Scientist: The surface our antibody Fv covers is a patch of strands, loops and helix edges, with aromatic side chains among polar ones. It belongs to the PpiC domain of the chaperone SurA from Buchnera aphidicola subsp. Schizaphis graminum.

The target sequence is: TTEFHIQHCLIRPSVILDDKQAKNSIYYIYNNIKNKKYSFDYAVQKLSHDVYSSHKKGDLGWISTDFFSNDFRNFLTDLRKNEISKPIKSNFGWHIIKLLD

The starting Fv is: VH: EVQLVESGGGLVQPGGSLRLSCAASGFTFSNYFMNWVRQAPGKGLEWVGQILIMFYRYTTHYAESVKGRFTISRDDSKNSLYLQMNSLKTEDTAVYYCARNSEGGRSIAYWGQGTTVTVSS VL: DIVMTQTPLSLSVTPGQPASISCKSSQSLVYPGVNFFLNWVLQKPGQSPQRLIYEVLKRSSGVPDRFSGSGSGTDFTLKISRVEAEDVGVYYCMQSLLTSTFGQGTKLEIK

Predicted complex (target, then binder):
């Protein structure tokens, strides 16, 4: 079982933000981080919808790959340390993942 | 046909311990946050606590009234949720419900039928 | 713990008339621009609780459109536009920001 230490920024679809709009929002955030308009830590603190991790800079700790779909696991194995992923969807919504280790 | 079946209730003396179980079926148990909610006789609902999923490293949260005395755990391989209750008080007398959040953790969406715990001398 | 305060605690309503239940939280339930964390639960006599409204205003499957939720921040309202006999029971608001807490409940009865 492979484990990853990750942070994430989450945008959840809702009654006021449908899935397409959530996707557009997370891609906007992704592009702003890549273009250095703001940091990943700023995006999590100010913009992430995940109340359970935002106070920890989005830190989810060490998590096992056994939980994830094959596509999501492949995303994680292709990241480099301190690299952010392209947006990826889960049952929680749209994520940007940052690999810490 | 989501099903949640609580068990393990009974009569226990103050200061005693009891372990409740909840057997889940009809859904992929490992994808859902789970809760315990209780209702004392003739009283309203009181949230006891929750346990998150592996994505959140099974983090638990508790109501202040039970913190330090109750422990929530789950076994995803057995589709089971547990509540270990220690140092029981007469105030803990209630029907205890196992409850599942909607996918994505937004709200409690499904409830079991409950198991009764009576704490008295 | 966030305290949820419901008013009134009891309602007696003539069938066909409207009903309104207020729920106030001790702290704001808005979290970075989202207002998702207020829910309504109904417990009919002799039954387990059931979800009625979630994310402030979204009706659960099978819930009639005469039920509506509204509010933001600390002040939330459940409205029933025309009460029917099947609506009897105890209504709870519940916050789900990080932990969860229920209001005291509002007992709805038919006159």
């Amino acid at each position: 079982t492979t484990e990853f230490h990750i942070q994430h920024c989450l945008i959840r679809p809702s009654v006021i933000l449908d899935d397409k709009q959530a996707k557009n929002s997370i891609y906007y955030i992704y592009n702003n981080i890549k273009n250095k308009k703001y940091s990943f830590d700023y995006a999590v603190q100010k913009l992430s919808h995940d109340v359970y991790s935002s106070h920890k800079k989005g830190d989810l700790g060490w998590i096992s790959t056994d939980f994830f779909s094959n596509d999501f696991r492949n995303f994680l194995t292709d990241l480099r340390k301190n690299e952010i992923s392209k947006p990826i969807k889960s049952n929680f919504g749209w994520h940007i993942i940052k690999l810490l280790d | 046909e989501v099903q949640l079946v609580e068990s393990g209730g009974g009569l226990v003396q103050p200061g005693g311990s009891l372990r409740l179980s909840c057997a889940a079926s009809g859904f992929t148990f490992s994808n859902y946050f789970m809760n315990w909610v209780r209702q004392a006789p003739g009283k309203g609902l009181e949230w006891v606590g929750q346990i998150l999923i592996m994505f959140y490293r099974y983090t638990t949260h508790y109501a202040e009234s039970v913190k330090g005395r109750f422990t929530i755990s789950r076994d995803d391989s057995k589709n089971s949720l547990y509540l270990q209750m220690n140092s029981l008080k007469t105030e803990d007398t209630a029907v205890y419900y196992c409850a599942r959040n909607s996918e994505g953790g937004r709200s409690i969406a499904y409830w079991g039928q409950g198991t009764t715990v009576t704490v008295s001398s | 713990d966030i305290v949820m305060t419901q008013t009134p605690l009891s309602l007696s309503v003539t069938p066909g008339q409207p009903a309104s239940i207020s729920c106030k939280s001790s702290q704001s339930l808005v979290y970075p621009g989202v207002n998702f964390f207020l829910n309504w639960v109904l417990q009919k006599p002799g039954q387990s609780p059931q979800r009625l409204i979630y994310e402030v205003l979204k009706r659960s499957s099978g819930v009639p459109d005469r039920f509506s939720g509204s509010g933001s921040g600390t002040d939330f309202t459940l409205k029933i536009s025309r009460v029917e006999a099947e609506d009897v029971g105890v209504y709870y608001c519940m916050q789900s920001l990080l932990t969860s807490t229920f209001g005291q409940g509002t007992k709805l009865e038919i006159k």

How do they meet?

Colleague: Every structure and binding effect here is a computational prediction, not a measurement. Numbering runs sequentially along each chain, without an antibody scheme. The VH loop CDR-H2 lies across target Y52, L60, F67 and F92, CDR-H3 reaches target R12 and N91, and VL covers the area around target V15, H49 and V51. Each mutant is made from the running best and compared with it.

Scientist: What does VL L57S, in CDR-L2, do?

Colleague: Predicted affinity decreases. The leucine only grazes target V15, and the mutant cannot be placed reliably, so the contacts do not explain the loss. Leucine stays.

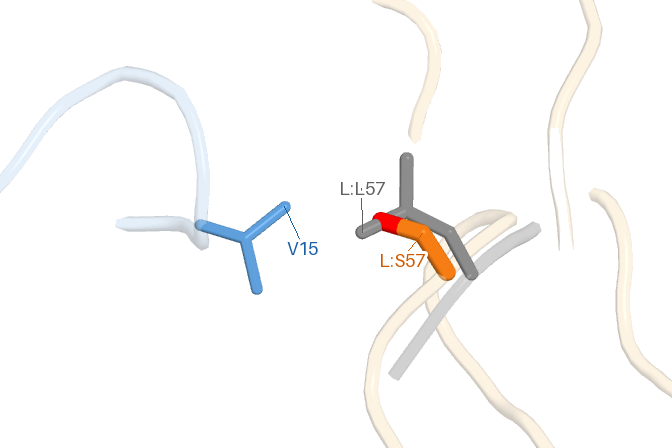
VL L57S beside target V15, with the old side chain gray, the new one orange and the target blue. Throughout, dashed lines are the polar contacts of just the one model drawn; only those that persist from model to model count as bonds in the text.

Scientist: And VH F33L, in CDR-H1?

Colleague: It scores below the running best and is dropped. The phenylalanine rests against target Y52 and F92. Branched leucine may fit that space poorly, but there is no dependable pose to confirm it.

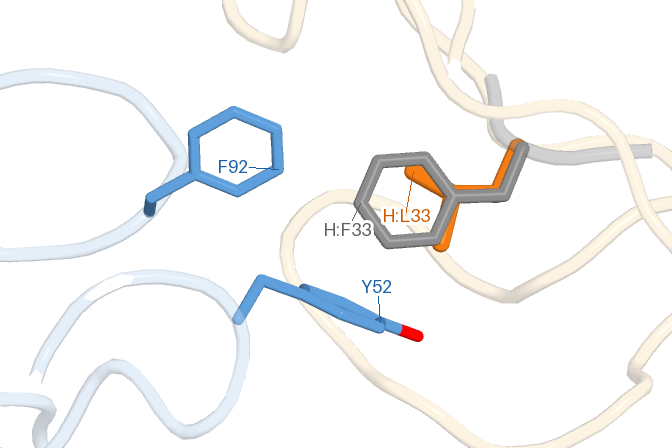
VH F33L with target Y52 and F92.

Scientist: What about VH G104F in CDR-H3 with VL K58N in CDR-L2?

Colleague: Predicted affinity is about unchanged, so neither is kept. VH F104 preserves glycine's backbone hydrogen bond to target R12 and adds packing against target N91 and F92. However, VH E103 and F33 lose their packing on those residues, perhaps cancelling the gain. VL N58 touches target V15, as the lysine does.

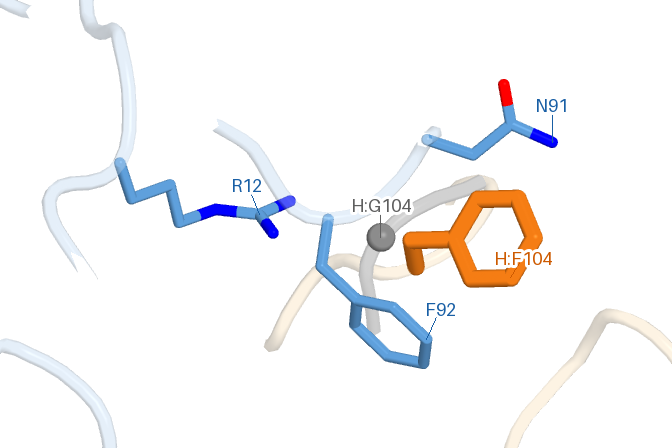
VH G104F with target R12, N91 and F92.

Scientist: How does VH F33Y fare alongside VH L52I, in CDR-H2?

Colleague: The pair scores below the running best, which is still the starting Fv. Both original side chains lean on target Y52. An added hydroxyl or a shifted branch could disturb that fit, but the mutant's pose is uncertain and neither substitution is isolated.

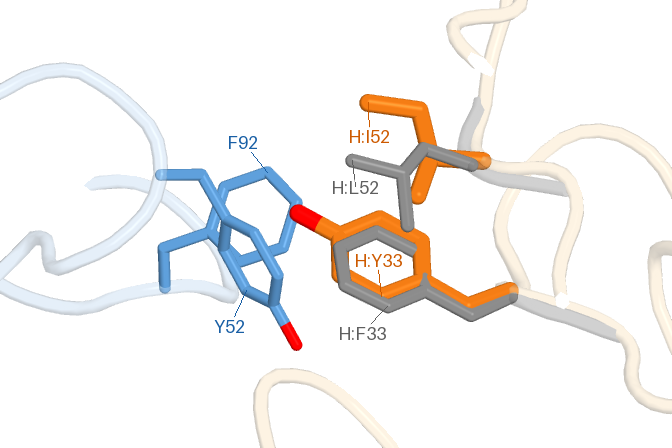
VH F33Y and L52I laid onto the earlier design's pose, with target Y52 and F92.

Scientist: What happens with VH R106Y, in CDR-H3?

Colleague: Predicted affinity increases, making this the running best. The arginine hydrogen-bonds to the backbone of target P13 but holds a positive charge next to target R12. Tyrosine lies against target R12, V51 and Y52, and VL E55 gains a salt bridge to that same R12. Relieving repulsion while adding packing probably outweighs the lost hydrogen bond.

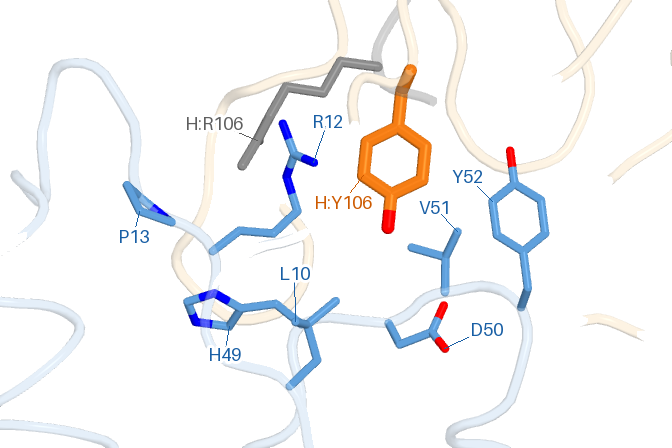
VH R106Y with target R12, P13, V51 and Y52.

Scientist: Take VH R57F in CDR-H2 together with VL L97F in CDR-L3.

Colleague: That mutant scores far below the running best and is discarded. VH R57 touches target G61 and hydrogen-bonds to the backbone of target W62, which a phenylalanine side chain cannot do. VL L97 only brushes target V51. With no reliable pose, either substitution could be responsible.

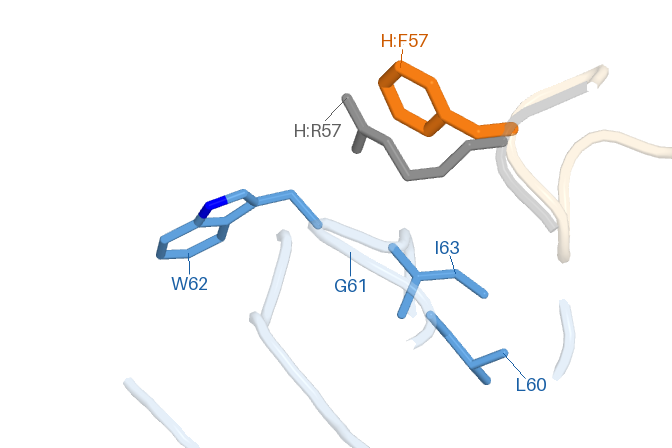
VH R57F with target L60, G61, W62 and I63.

Scientist: And VH R57L combined with VH Y106R?

Colleague: Predicted affinity decreases, so neither carries forward. The mutant's placement is unclear, but it removes the side chain bonding to target W62 and replaces the ring beside target R12 with a like charge. Both could contribute.

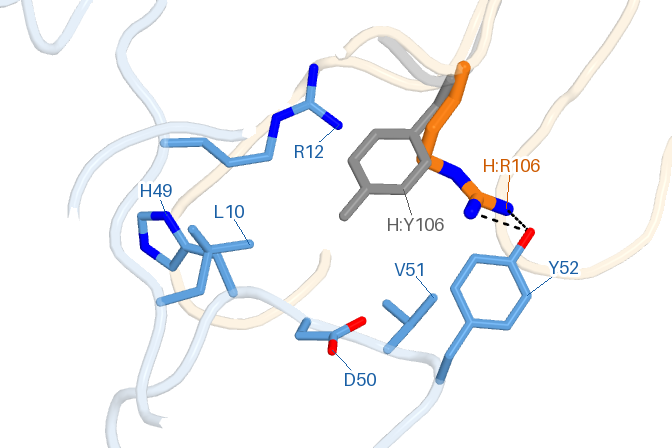
VH Y106R with target R12, V51 and Y52.

Scientist: What does VH R57L do alone?

Colleague: It scores below the running best, and arginine stays. Leucine merely skims target L60, G61 and W62, with the backbone hydrogen bond gone. This strand seems to favor a long polar partner over a hydrophobic one.

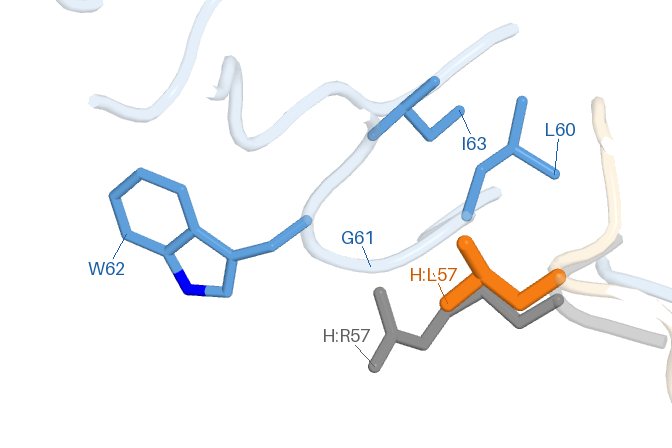
VH R57L with target L60, G61, W62 and I63.

Scientist: How about VH M54G in CDR-H2 with VL N35H in CDR-L1?

Colleague: Predicted affinity increases greatly, and both enter the running best. VL N35 has no steady contact, whereas histidine packs against target R12, S14 and H49, hydrogen-bonding to H49 and to R12's side chain and backbone. VH G54 gives up most of methionine's contact with target I63 and F67, which VH R57 and Y58 respectively pick up. Histidine's polar ring is an appealing explanation, but glycine may also let its loop settle differently, so the credit belongs to the pair.

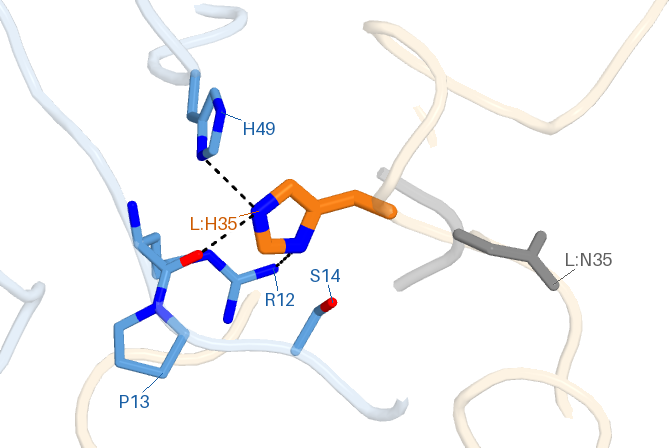
VL N35H with target R12, P13, S14 and H49.

Scientist: What comes of VL Y31I and VL G33N, both in CDR-L1?

Colleague: Together they score below the running best and are set aside. The tyrosine covers target V51 and hydrogen-bonds to target S54; isoleucine lacks the hydroxyl and hardly reaches that valine. VL position 33 trades a faint contact with target I16 for one with target H49, and VL V34 loses its backbone bond to target S14. The loop as a whole may sit less well.

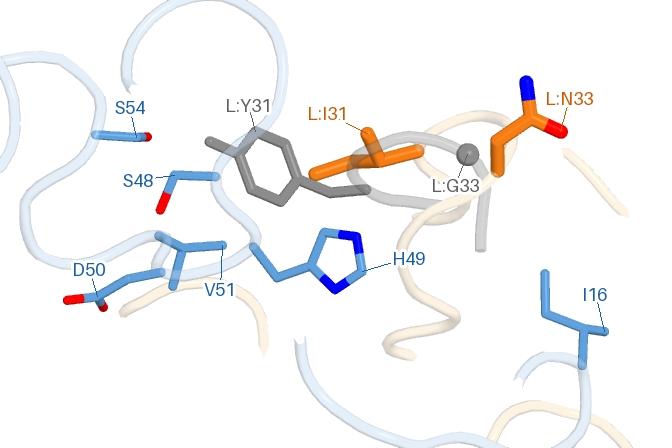
VL Y31I and G33N with target I16, H49, V51 and S54.

Scientist: And VL P32R, in the same loop?

Colleague: It scores above the running best and takes its place. Proline contacts only target H49. Arginine extends along target K46 through H49 and hydrogen-bonds to the backbone of target V44, Q45, K46 and S48. A helix ends there, and its exposed carbonyls probably suit a positively charged hydrogen-bond donor.

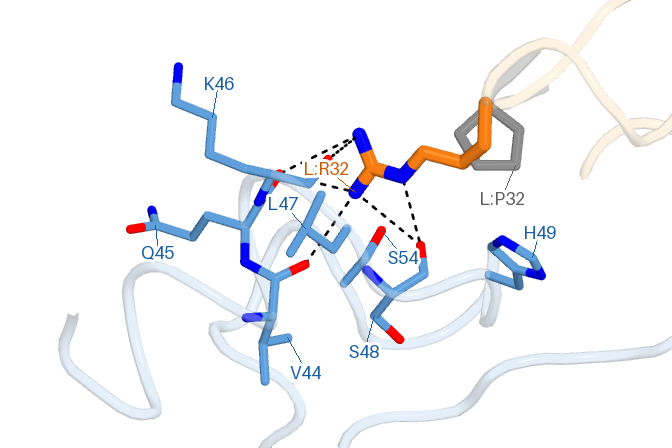
VL P32R with target V44 through H49.

Scientist: What is the effect of VH F33N?

Colleague: It scores about level, so phenylalanine remains. Asparagine loses target F92 and scarcely meets target Y52, while VH F55 gains contact with that F92, possibly compensating. A ring is apparently not essential here, and the contacts leave open why asparagine is tolerated when leucine is not.

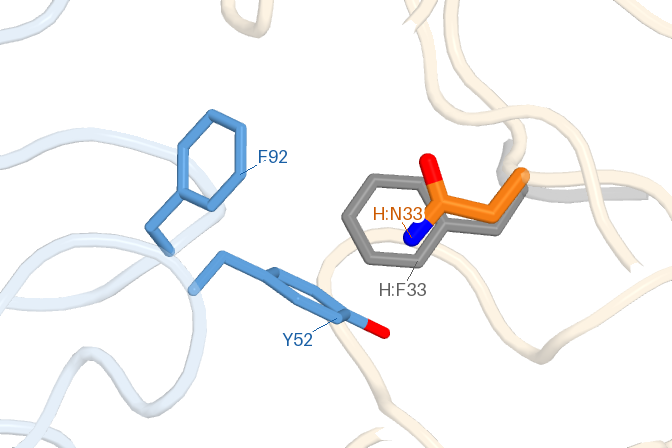
VH F33N with target Y52 and F92.

Scientist: Suppose CDR-H2 carries VH G54Q and VH Y56F.

Colleague: Predicted affinity decreases, and the running best stands. Glutamine packs against target F67, which glycine only grazes. VH F56 loses tyrosine's hydrogen bond to target D50 and its contact with target Y52. The missing hydroxyl is a plausible cause, though giving up glycine's flexibility may matter too.

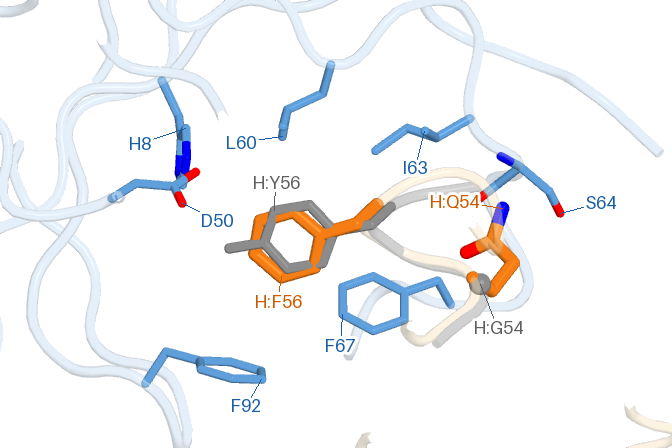
VH Y56F and G54Q with target D50, L60, F67 and F92.

Scientist: Where does VH R57S with VL R32P land?

Colleague: Far below the running best, so both arginines stay. VH R57 now hydrogen-bonds to the backbone of target L60; serine keeps that bond but loses target G61. Proline retains only target H49, forfeiting the bonds at the helix end. Given the result for VL P32R alone, its reversal probably explains at least part of the drop.

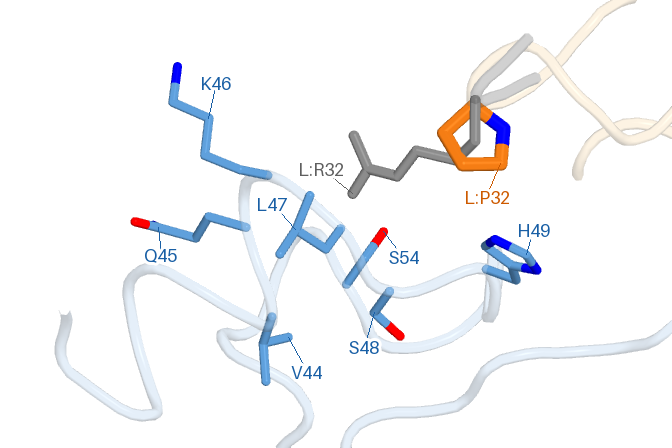
VL R32P with target V44 through H49.

Scientist: And VH G105P, in CDR-H3, with VL R32Y?

Colleague: Predicted affinity decreases sharply, and neither is retained. VH P105 presses against target R12 and F92, where glycine just brushes the former. VL Y32 touches target H49 but makes none of arginine's backbone bonds. That suggests bulk cannot replace them, although proline could also strain its loop.

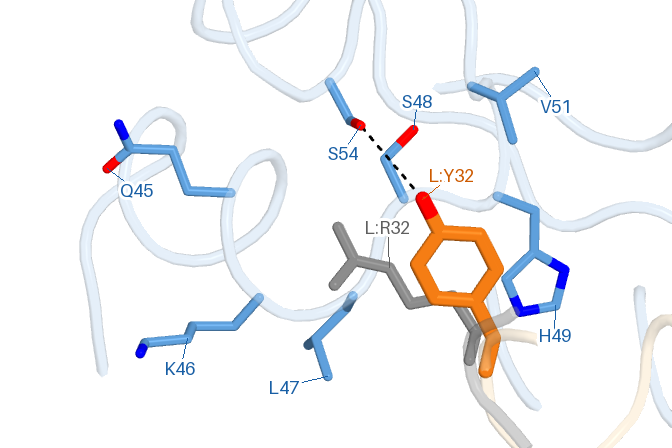
VL R32Y with target Q45 through H49.

Scientist: What about VH Y58R, in CDR-H2?

Colleague: Predicted affinity holds roughly steady, and tyrosine stays. Either side chain lies against target F67, so arginine's long chain and flat tip seem to offer comparable packing.

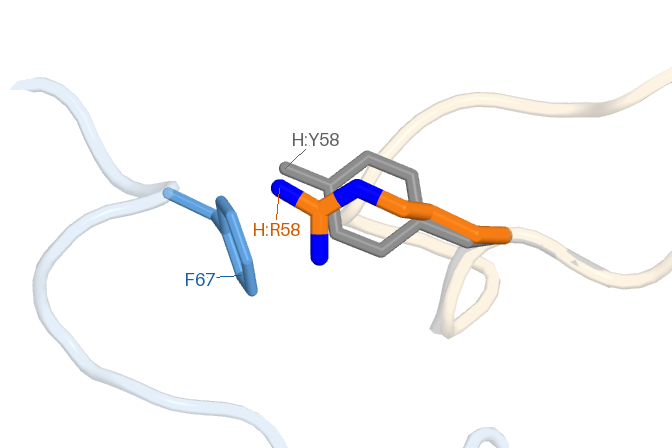
VH Y58R with target F67.

Scientist: How do VH L52I and VH Y58V do together?

Colleague: They score far below the running best and are dropped. Isoleucine still meets target Y52, but the short valine loses target F67. Elsewhere, VH I53 leaves target F92 and VL R32 loses its bond to target V44. Lost reach may matter, yet VH L52I also appears in an earlier lower-scoring pair, so valine cannot take the blame alone.

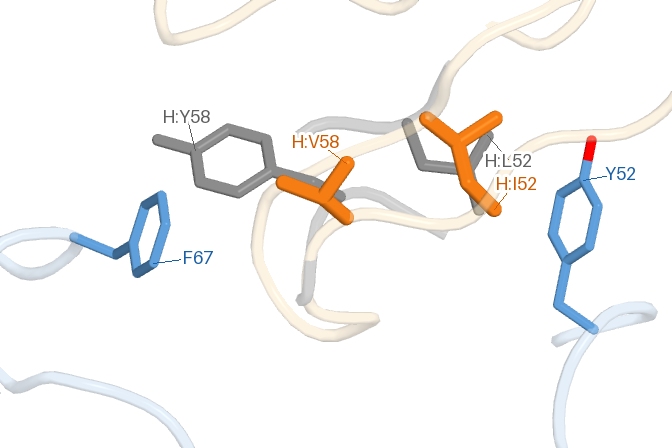
VH L52I and Y58V with target Y52 and F67.

Scientist: And VL K58M?

Colleague: There is essentially no change in predicted affinity, so lysine remains. Methionine keeps the same contact with target V15, suggesting that the charge contributes little here.

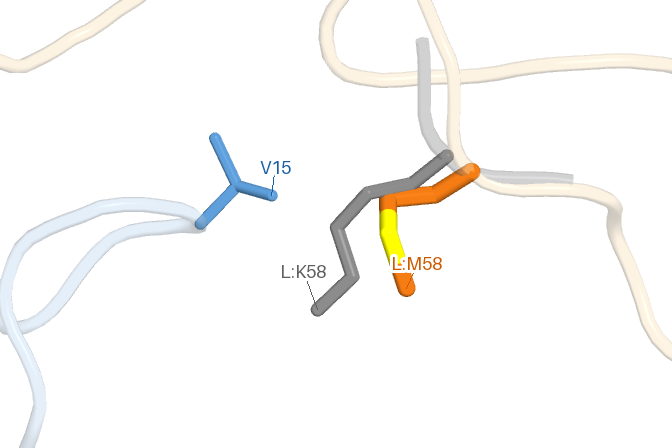
VL K58M with target V15.

Scientist: Which design comes out best overall?

Colleague: The one carrying VH M54G, VH R106Y, VL P32R and VL N35H. Its predicted affinity is far above that of the start, and its interface is modelled with confidence.

Its sequence is: VH: EVQLVESGGGLVQPGGSLRLSCAASGFTFSNYFMNWVRQAPGKGLEWVGQILIGFYRYTTHYAESVKGRFTISRDDSKNSLYLQMNSLKTEDTAVYYCARNSEGGYSIAYWGQGTTVTVSS VL: DIVMTQTPLSLSVTPGQPASISCKSSQSLVYRGVHFFLNWVLQKPGQSPQRLIYEVLKRSSGVPDRFSGSGSGTDFTLKISRVEAEDVGVYYCMQSLLTSTFGQGTKLEIK

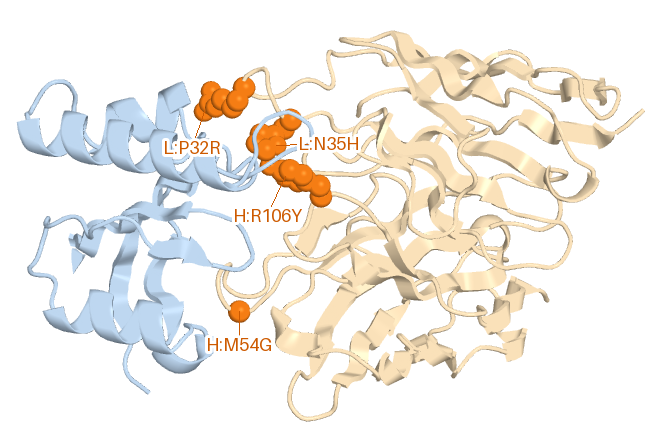
The whole final complex, with the target pale blue, the binder pale orange and side chains that differ from the start as orange spheres.

Scientist: So what does this target want from a binder?

Colleague: The predictions favor arginines that reach exposed target backbone: VL R32 at the helix end around target V44 to S48, and VH R57 along target L60 to W62. Beside target R12, they prefer a neutral aromatic at VH 106 to a positive charge. Single substitutions support each of these choices.

With evidence only from pairs, they also favor histidine at VL 35 together with glycine at VH 54, and tyrosines at VH 56 and VL 31 that hydrogen-bond to target D50 and S54 respectively. Leucine at VH 52 and a side chain at VH 58 long enough to reach target F67 look like the safer choices. VL 58 is tolerant, and VH 33 accepts phenylalanine or asparagine.

The predictions argue against leucine at VH 33 or VH 57, serine at VL 57, and proline at VL 32. Above all, they disfavor trading a side chain that hydrogen-bonds to the target's exposed strand or helix end for one that merely touches it.